# Minibinder mutants against an Oscillibacter DUF3848 protein

The target was a DUF3848 domain-containing protein from Oscillibacter.

Target sequence: MAWTAVHEKLLEKVNQEMDVYARSMWDLPGHAVFGKADEIAAMGFCCNQLVGHLHDYSMKSVELLLQYEKPLETVCCHWMAEQGVDLEAEFDHVFREWGYEEPESGMDVPGMS

Starting binder sequence: SRKKEPSKYTALKQLDKIENLAKEIKESKPTDEEKSEKLKGLEPFSATEGIKLGIEDNEEAKDILEALLEAMKNGDIDKFLELAEKLREAIESS

Folding the sequences together gives this model.
Amino acid sequence: MAWTAVHEKLLEKVNQEMDVYARSMWDLPGHAVFGKADEIAAMGFCCNQLVGHLHDYSMKSVELLLQYEKPLETVCCHWMAEQGVDLEAEFDHVFREWGYEEPESGMDVPGMS
Amino acid sequence: SRKKEPSKYTALKQLDKIENLAKEIKESKPTDEEKSEKLKGLEPFSATEGIKLGIEDNEEAKDILEALLEAMKNGDIDKFLELAEKLREAIESS
């Protein structure tokens, strides 16, 4: 995959977007920031992934993201919407795996070969 | 060549970003406590994975980055800025 000027443009746009976002959080009182904890974590994660792995993305994907006014927010919103994670089930699975609770069933079978 | 260095490019850009934010904090003339708290608050917004992935094969830079992130967590802005300059030198010399 070839690194090009569009990759550099996206990096700068994402960094500028995150800078604006961070400054907006710094202007908030602490209780308001608490209410945004999940949002901040998602933005931070998505920014890390996008910036850290930018050199792996195709020029086509980068050009698509550049069409958005706020590419980082767009990616973050899509990522959150597509997660589809049942957090209660994931927690219960981890809890059982570590032995804090007896398994409800020993008969779980993978769906396919 | 340019293909061999895109992660190094990103690492230097991210380092420039957090260094400039720290310089802005230092120049804003807050109390030492306010400078410390503002520096600690950079972490979730810093995208430092972009630095880590750009220096994976550079042991000197990795050691300096660990110290830099510790200075950020401790709110030690002068040490943070000193280490940022050392990290840049380590990245550019590799």
């Amino acid at each position: 995959m070839a690194w090009t000027a569009v990759h550099e443009k996206l990096l700068e746009k994402v960094n500028q977007e995150m800078d604006v976002y961070a400054r907006s959080m710094w202007d908030l009182p602490g209780h308001a920031v608490f209410g945004k904890a999940d949002e901040i974590a998602a933005m931070g994660f998505c920014c890390n992934q996008l910036v850290g792995h930018l050199h792996d993305y195709s020029m086509k994907s980068v050009e698509l993201l550049l069409q958005y006014e706020k590419p980082l927010e767009t990616v973050c919103c899509h990522w959150m919407a597509e997660q589809g994670v049942d957090l209660e089930a994931e927690f219960d699975h981890v809890f059982r795996e570590w032995g804090y609770e007896e398994p409800e069933s020993g008969m779980d079978v993978p769906g396919m070969s | 060549s340019r293909k061999k260095e895109p992660s190094k490019y990103t690492a230097l850009k991210q380092l420039d970003k957090i260094e400039n934010l720290a310089k802005e904090i230092k120049e804003s003339k807050p109390t030492d406590e306010e400078k410390s708290e503002k520096l600690k608050g950079l972490e979730p917004f810093s995208a430092t994975e972009g630095i880590k992935l750009g220096i994976e094969d550079n042991e000197e830079a990795k050691d300096i980055l660990e110290a830099l992130l510790e200075a950020m967590k401790n709110g030690d802005i002068d040490k943070f800025l000193e280490l940022a300059e050392k990290l840049r030198e380590a990245i550019e010399s590799s």

All structures and effects on binding described here were computed predictions, not measurements.

## 1. T10->I and A47->G

The first mutant changed binder T10, in helix 1, and A47, in a loop. Their original contacts were unknown because the starting design had no reliable placement on the target. The resulting binder was predicted to bind about as tightly as the start, which remained the current lead.

I10 lay against target W3 and V51, while G47 only grazed target N48. The mutations could both have been neutral, or their effects could have cancelled.

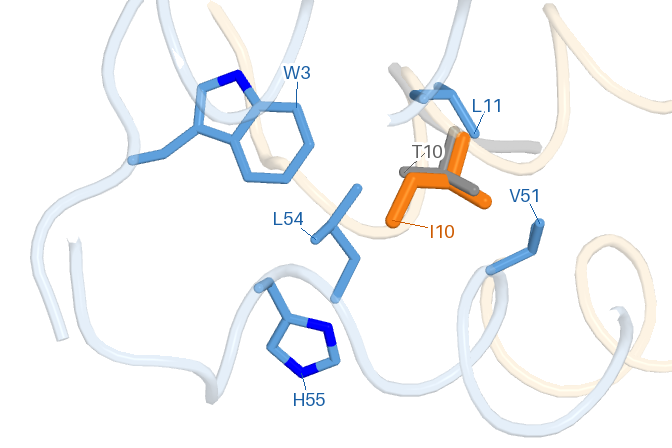
T10->I with target W3, L11, V51, L54 and H55, showing the old side chain in gray, the new one in orange and target residues in blue. These views use one predicted model apiece and draw its polar contacts as dashes; the text goes by what most predictions agree on, which may be fewer bonds.

## 2. A47->G

The binder's loop mutation A47->G was next made alone, again with no known contacts for the alanine. The modeled complex suggested that it loosened binding, and it was dropped.

The mutant's placement was uncertain, so contacts could not explain the loss. Glycine lacks alanine's methyl group and frees the backbone, which may have made the loop harder to order.

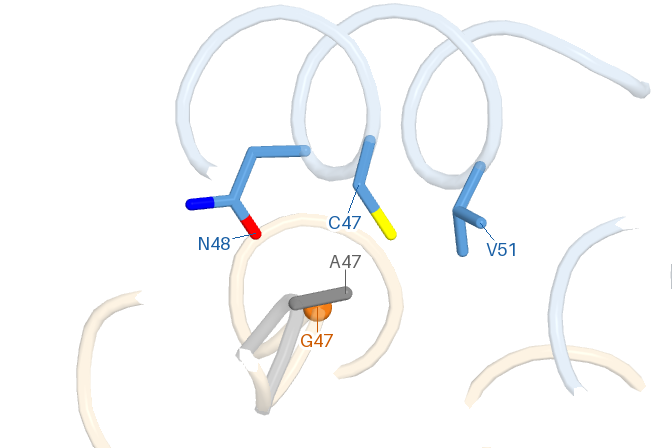
A47->G with target C47, N48 and V51.

## 3. Y9->Q

Binder Y9, a helix 1 residue whose partners were still undefined, became glutamine. According to the prediction, this made the binder worse at holding the target, and Y9 stayed.

No dependable arrangement of the complex emerged. A flexible polar amide may have been a poor substitute for the broad packing surface of an aromatic ring.

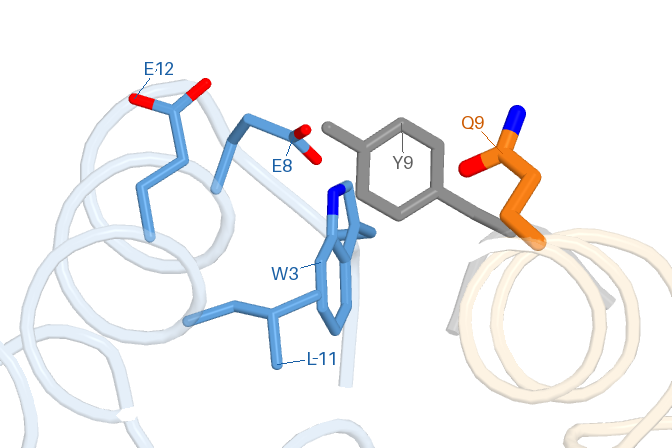
Y9->Q with target W3, E8, L11 and E12.

## 4. P6->R and Y9->I

This mutant replaced P6 and Y9 in the binder's first helix, neither of which had established contacts. With both mutations, the binder was expected to grip the target less well, so the start remained the current lead.

The binding geometry was again unresolved. Loss of the aromatic ring may have mattered, but its effect could not be separated from that of exchanging a rigid proline for a charged arginine.

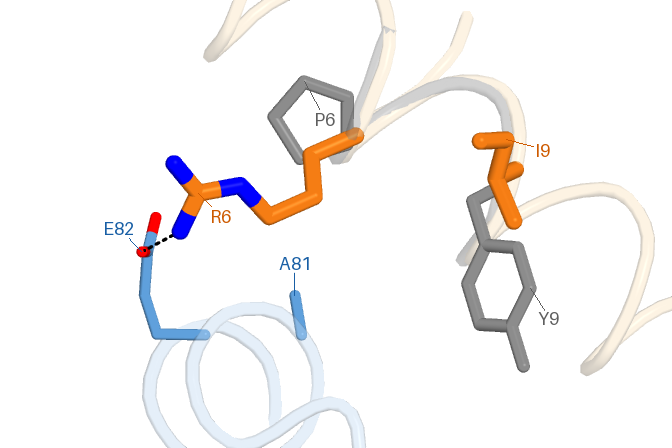
P6->R and Y9->I with target A81 and E82, the old binder superimposed on the new pose.

## 5. T10->I

Binder T10, with no assignable contacts in the start, was now changed to isoleucine alone. Our model estimated that T10->I boosted binding, and the mutant became the current lead.

The binder now had a well-defined placement, with I10 against target W3. Isoleucine keeps threonine's branched shape but replaces the hydroxyl with hydrocarbon, which probably suited the indole ring. In the first mutant, A47->G had apparently masked this benefit.

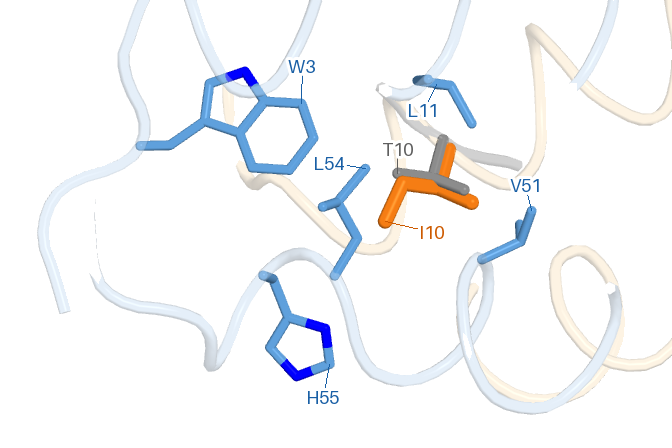
T10->I with target W3, L11, V51, L54 and H55.

## 6. E24->L

Binder E24, in helix 1, formed a salt bridge with target R23. Replacing it with leucine appeared to impair predicted binding severely, and E24 was retained.

The mutant could no longer be placed reliably. Leucine offers no charge to pair with arginine, so the lost salt bridge was the likely cause.

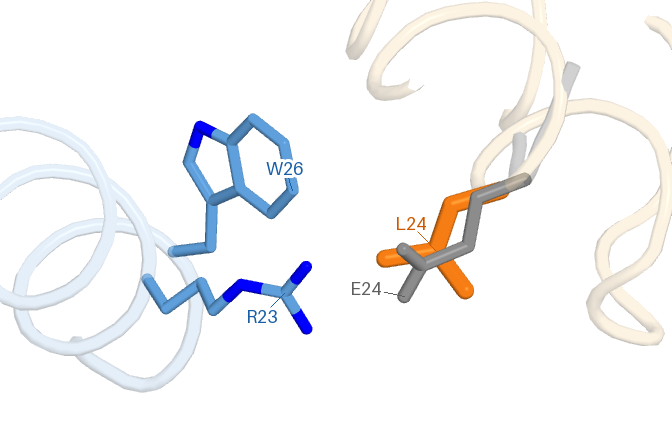
E24->L with target R23 and W26.

## 7. Q14->T and L42->W

Binder Q14, in helix 1, hydrogen-bonded to target N15 and touched V51, while binder L42, in helix 2, rested against target W26. When they became threonine and tryptophan, respectively, the resulting binder was predicted to be far looser than the current lead. Neither mutation was kept.

The complex lost its defined geometry. Threonine may have been too short to reach target N15, or tryptophan too bulky beside target W26, but this mutant could not distinguish the two.

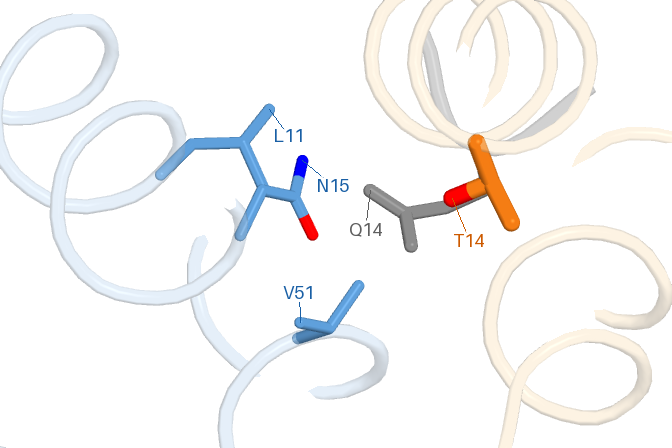
Q14->T with target L11, N15 and V51, the mutant superimposed on the earlier design's pose.

## 8. E49->D

Binder E49, in helix 3, lay against target N48 and made a backbone hydrogen bond to it. The modeled complex suggested that shortening it to aspartate left binding essentially unchanged, and the current lead stood.

D49 preserved both interactions, and binder A47 gained contact with target C47 and V51 to no evident benefit. The swap was probably tolerated because it kept the charge, and a backbone bond depends little on side-chain length.

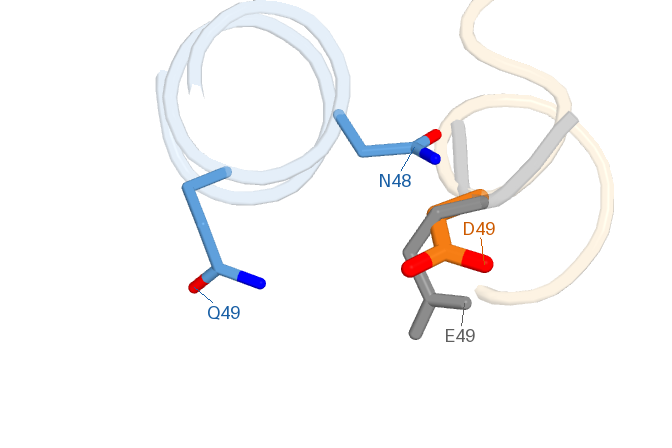
E49->D with target N48 and Q49.

## 9. Y9->M and T48->H

In the current lead, binder Y9 nestled against target W3, E8 and L11, and binder T48, in helix 3, made a backbone hydrogen bond to target N48. According to the prediction, Y9->M together with T48->H weakened the binder's hold, and both were discarded.

The new contacts were uncertain. Every mutant lacking Y9 had fared worse, consistent with a need for its ring, although histidine could also have disturbed the backbone bond.

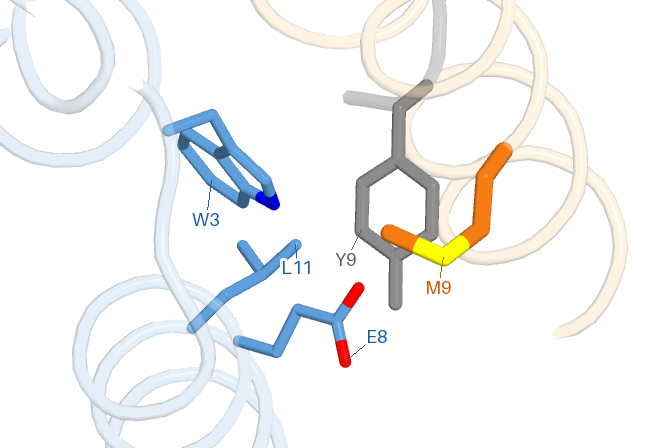
Y9->M with target W3, E8 and L11.

## 10. E49->Y

Binder E49, which met target N48 through packing and a backbone hydrogen bond, was changed to tyrosine. With this mutation, the binder's computed grip was weaker, so E49 stayed.

No trustworthy placement was found. Since aspartate had been tolerated, the position may have needed a negative charge or lacked room for a ring.

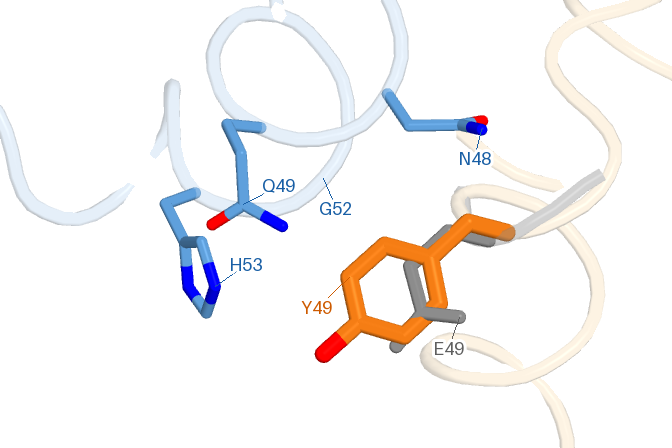
E49->Y with target N48, Q49, G52 and H53.

## 11. Q14->V

Binder Q14, the partner of target N15 and V51, was replaced by valine alone. Our model estimated that this greatly diminished binding, and the mutation was rejected.

The binder's position became uncertain. Valine, like the threonine tried earlier, is short, branches near the backbone and favors helices less than glutamine does. Both results fitted a need for a long polar side chain reaching target N15.

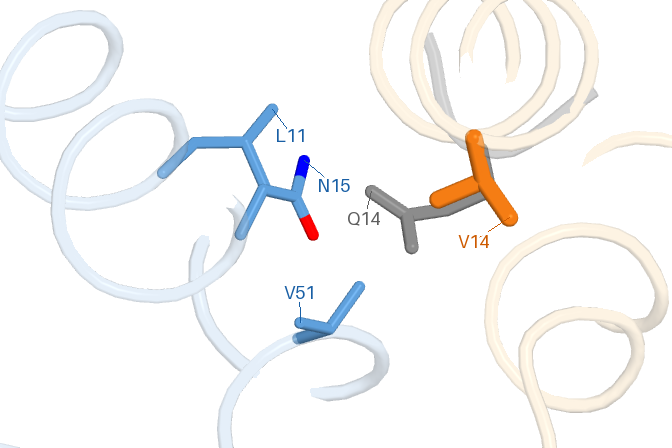
Q14->V with target L11, N15 and V51, the mutant superimposed on the earlier design's pose.

## 12. K17->R

Binder K17, in helix 1, touched target N15. Exchanging it for arginine appeared to improve predicted binding greatly, and K17->R joined T10->I in the current lead.

R17 stretched across target N15, M18 and D19 and formed a salt bridge with D19. Elsewhere, binder E24 gained contact with target W26, and binder A47 with target C47. As the charge was unchanged, the advantage probably came from arginine's reach and its flat guanidinium group, which can both pack and pair with a carboxylate.

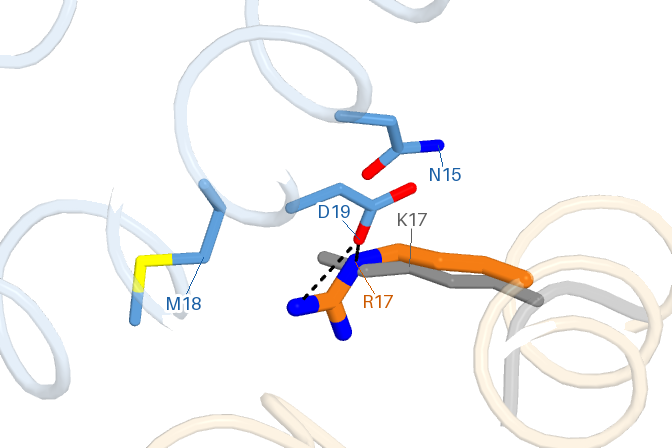
K17->R with target N15, M18 and D19.

## 13. R2->E and L53->Q

Binder R2, in a loop, had no persistent contact with the target, while binder L53, in helix 3, sat against target G52. With glutamate and glutamine in their respective places, the resulting binder was predicted to be tighter than the current lead, and both mutations were carried forward.

E2 still had no lasting partner and Q53 still met target G52, so contacts did not explain the gain. Neither mutation could be credited separately.

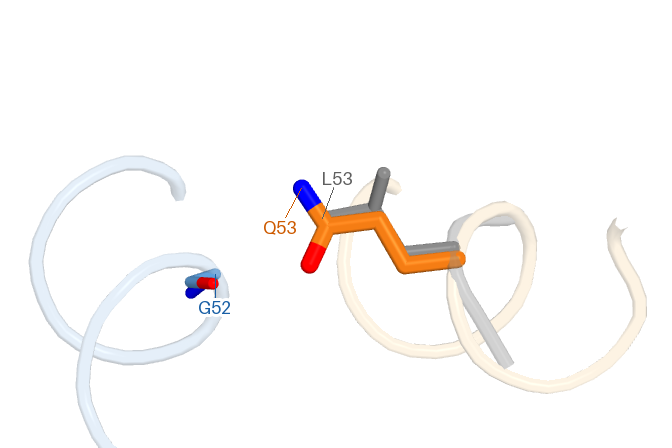
L53->Q with target G52.

## 14. S28->R

Binder S28, at the end of helix 1, did not consistently touch the target. The modeled complex suggested that arginine here made no appreciable difference to binding, and serine was kept.

R28 merely brushed target W26, probably too lightly to repay the cost of restraining a long side chain.

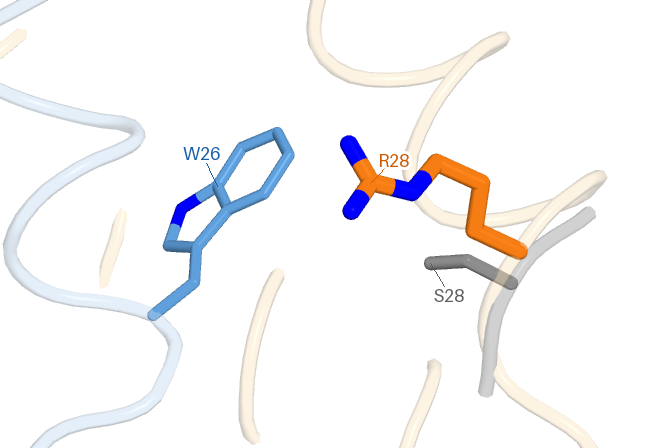
S28->R with target W26.

## 15. L21->K

Binder L21, in helix 1, leaned against target D19 and W26. According to the prediction, changing it to lysine made the binder much worse at holding the target, and L21 remained.

K21 formed a salt bridge with target D19, and binder K38 gained contact with target W26. However, binder R17 lost target M18, and binder E24 lost both its salt bridge to target R23 and its contact with W26. The new ion pair apparently could not compensate for losing leucine's nonpolar packing and unsettling its neighbors.

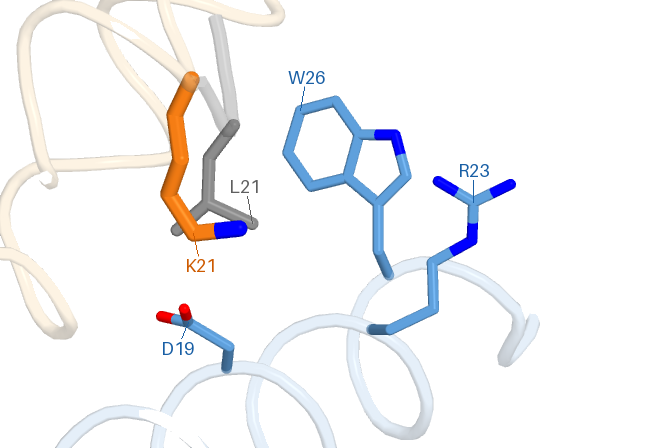
L21->K with target D19, R23 and W26.

## 16. K29->F

Binder K29, in the loop after helix 1, had no stable partner on the target. With phenylalanine there, the binder was predicted to grip better, and the mutant became the current lead.

F29 settled against target W26. Its ring probably extended the nonpolar surface that the binder presented to this tryptophan.

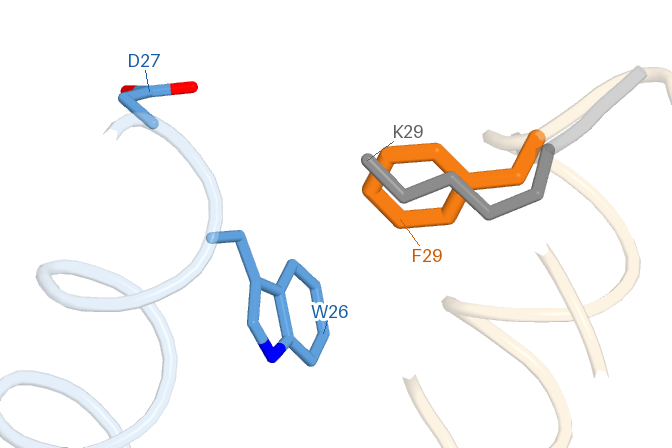
K29->F with target W26 and D27.

## The final design and the target's preferences

The best design carried R2->E, T10->I, K17->R, K29->F and L53->Q. It was predicted to bind far better than the start, through a confidently modeled interface.

Final binder sequence: SEKKEPSKYIALKQLDRIENLAKEIKESFPTDEEKSEKLKGLEPFSATEGIKQGIEDNEEAKDILEALLEAMKNGDIDKFLELAEKLREAIESS

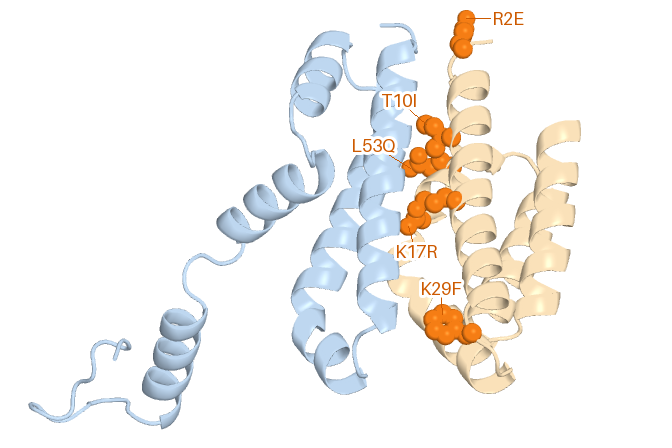
The final complex, with the target in pale blue, the binder in pale orange and side chains that differ from the start as orange spheres.

The predictions favored a first helix with nonpolar contacts toward each end and well-matched polar groups along it. At one end, aromatic Y9 and aliphatic I10 joined binder P6 around target W3. At the other, hydrophobic binder residues L21 and I25 met target W26, together with F29 from the following loop. The preferred polar residues were glutamine at binder position 14 for target N15, arginine at 17 for target D19, and glutamate at 24 for target R23.

Beyond that helix, binder F45 lay against target M18, Y21, A22, M25 and I40, and binder K38 hydrogen-bonded to the backbone of target W26, although neither was varied. Binder T48 and E49 made backbone hydrogen bonds to target N48, and either acidic residue served at position 49. Binder E2 and Q53 were favored as a pair, for unclear reasons.

The predictions argued against replacing the binder's Y9, putting a short branched residue at 14, removing the charge at 24, or introducing glycine at 47 or tyrosine at 49. They also disfavored lysine at 21, where a new salt bridge came at the expense of the surrounding interactions.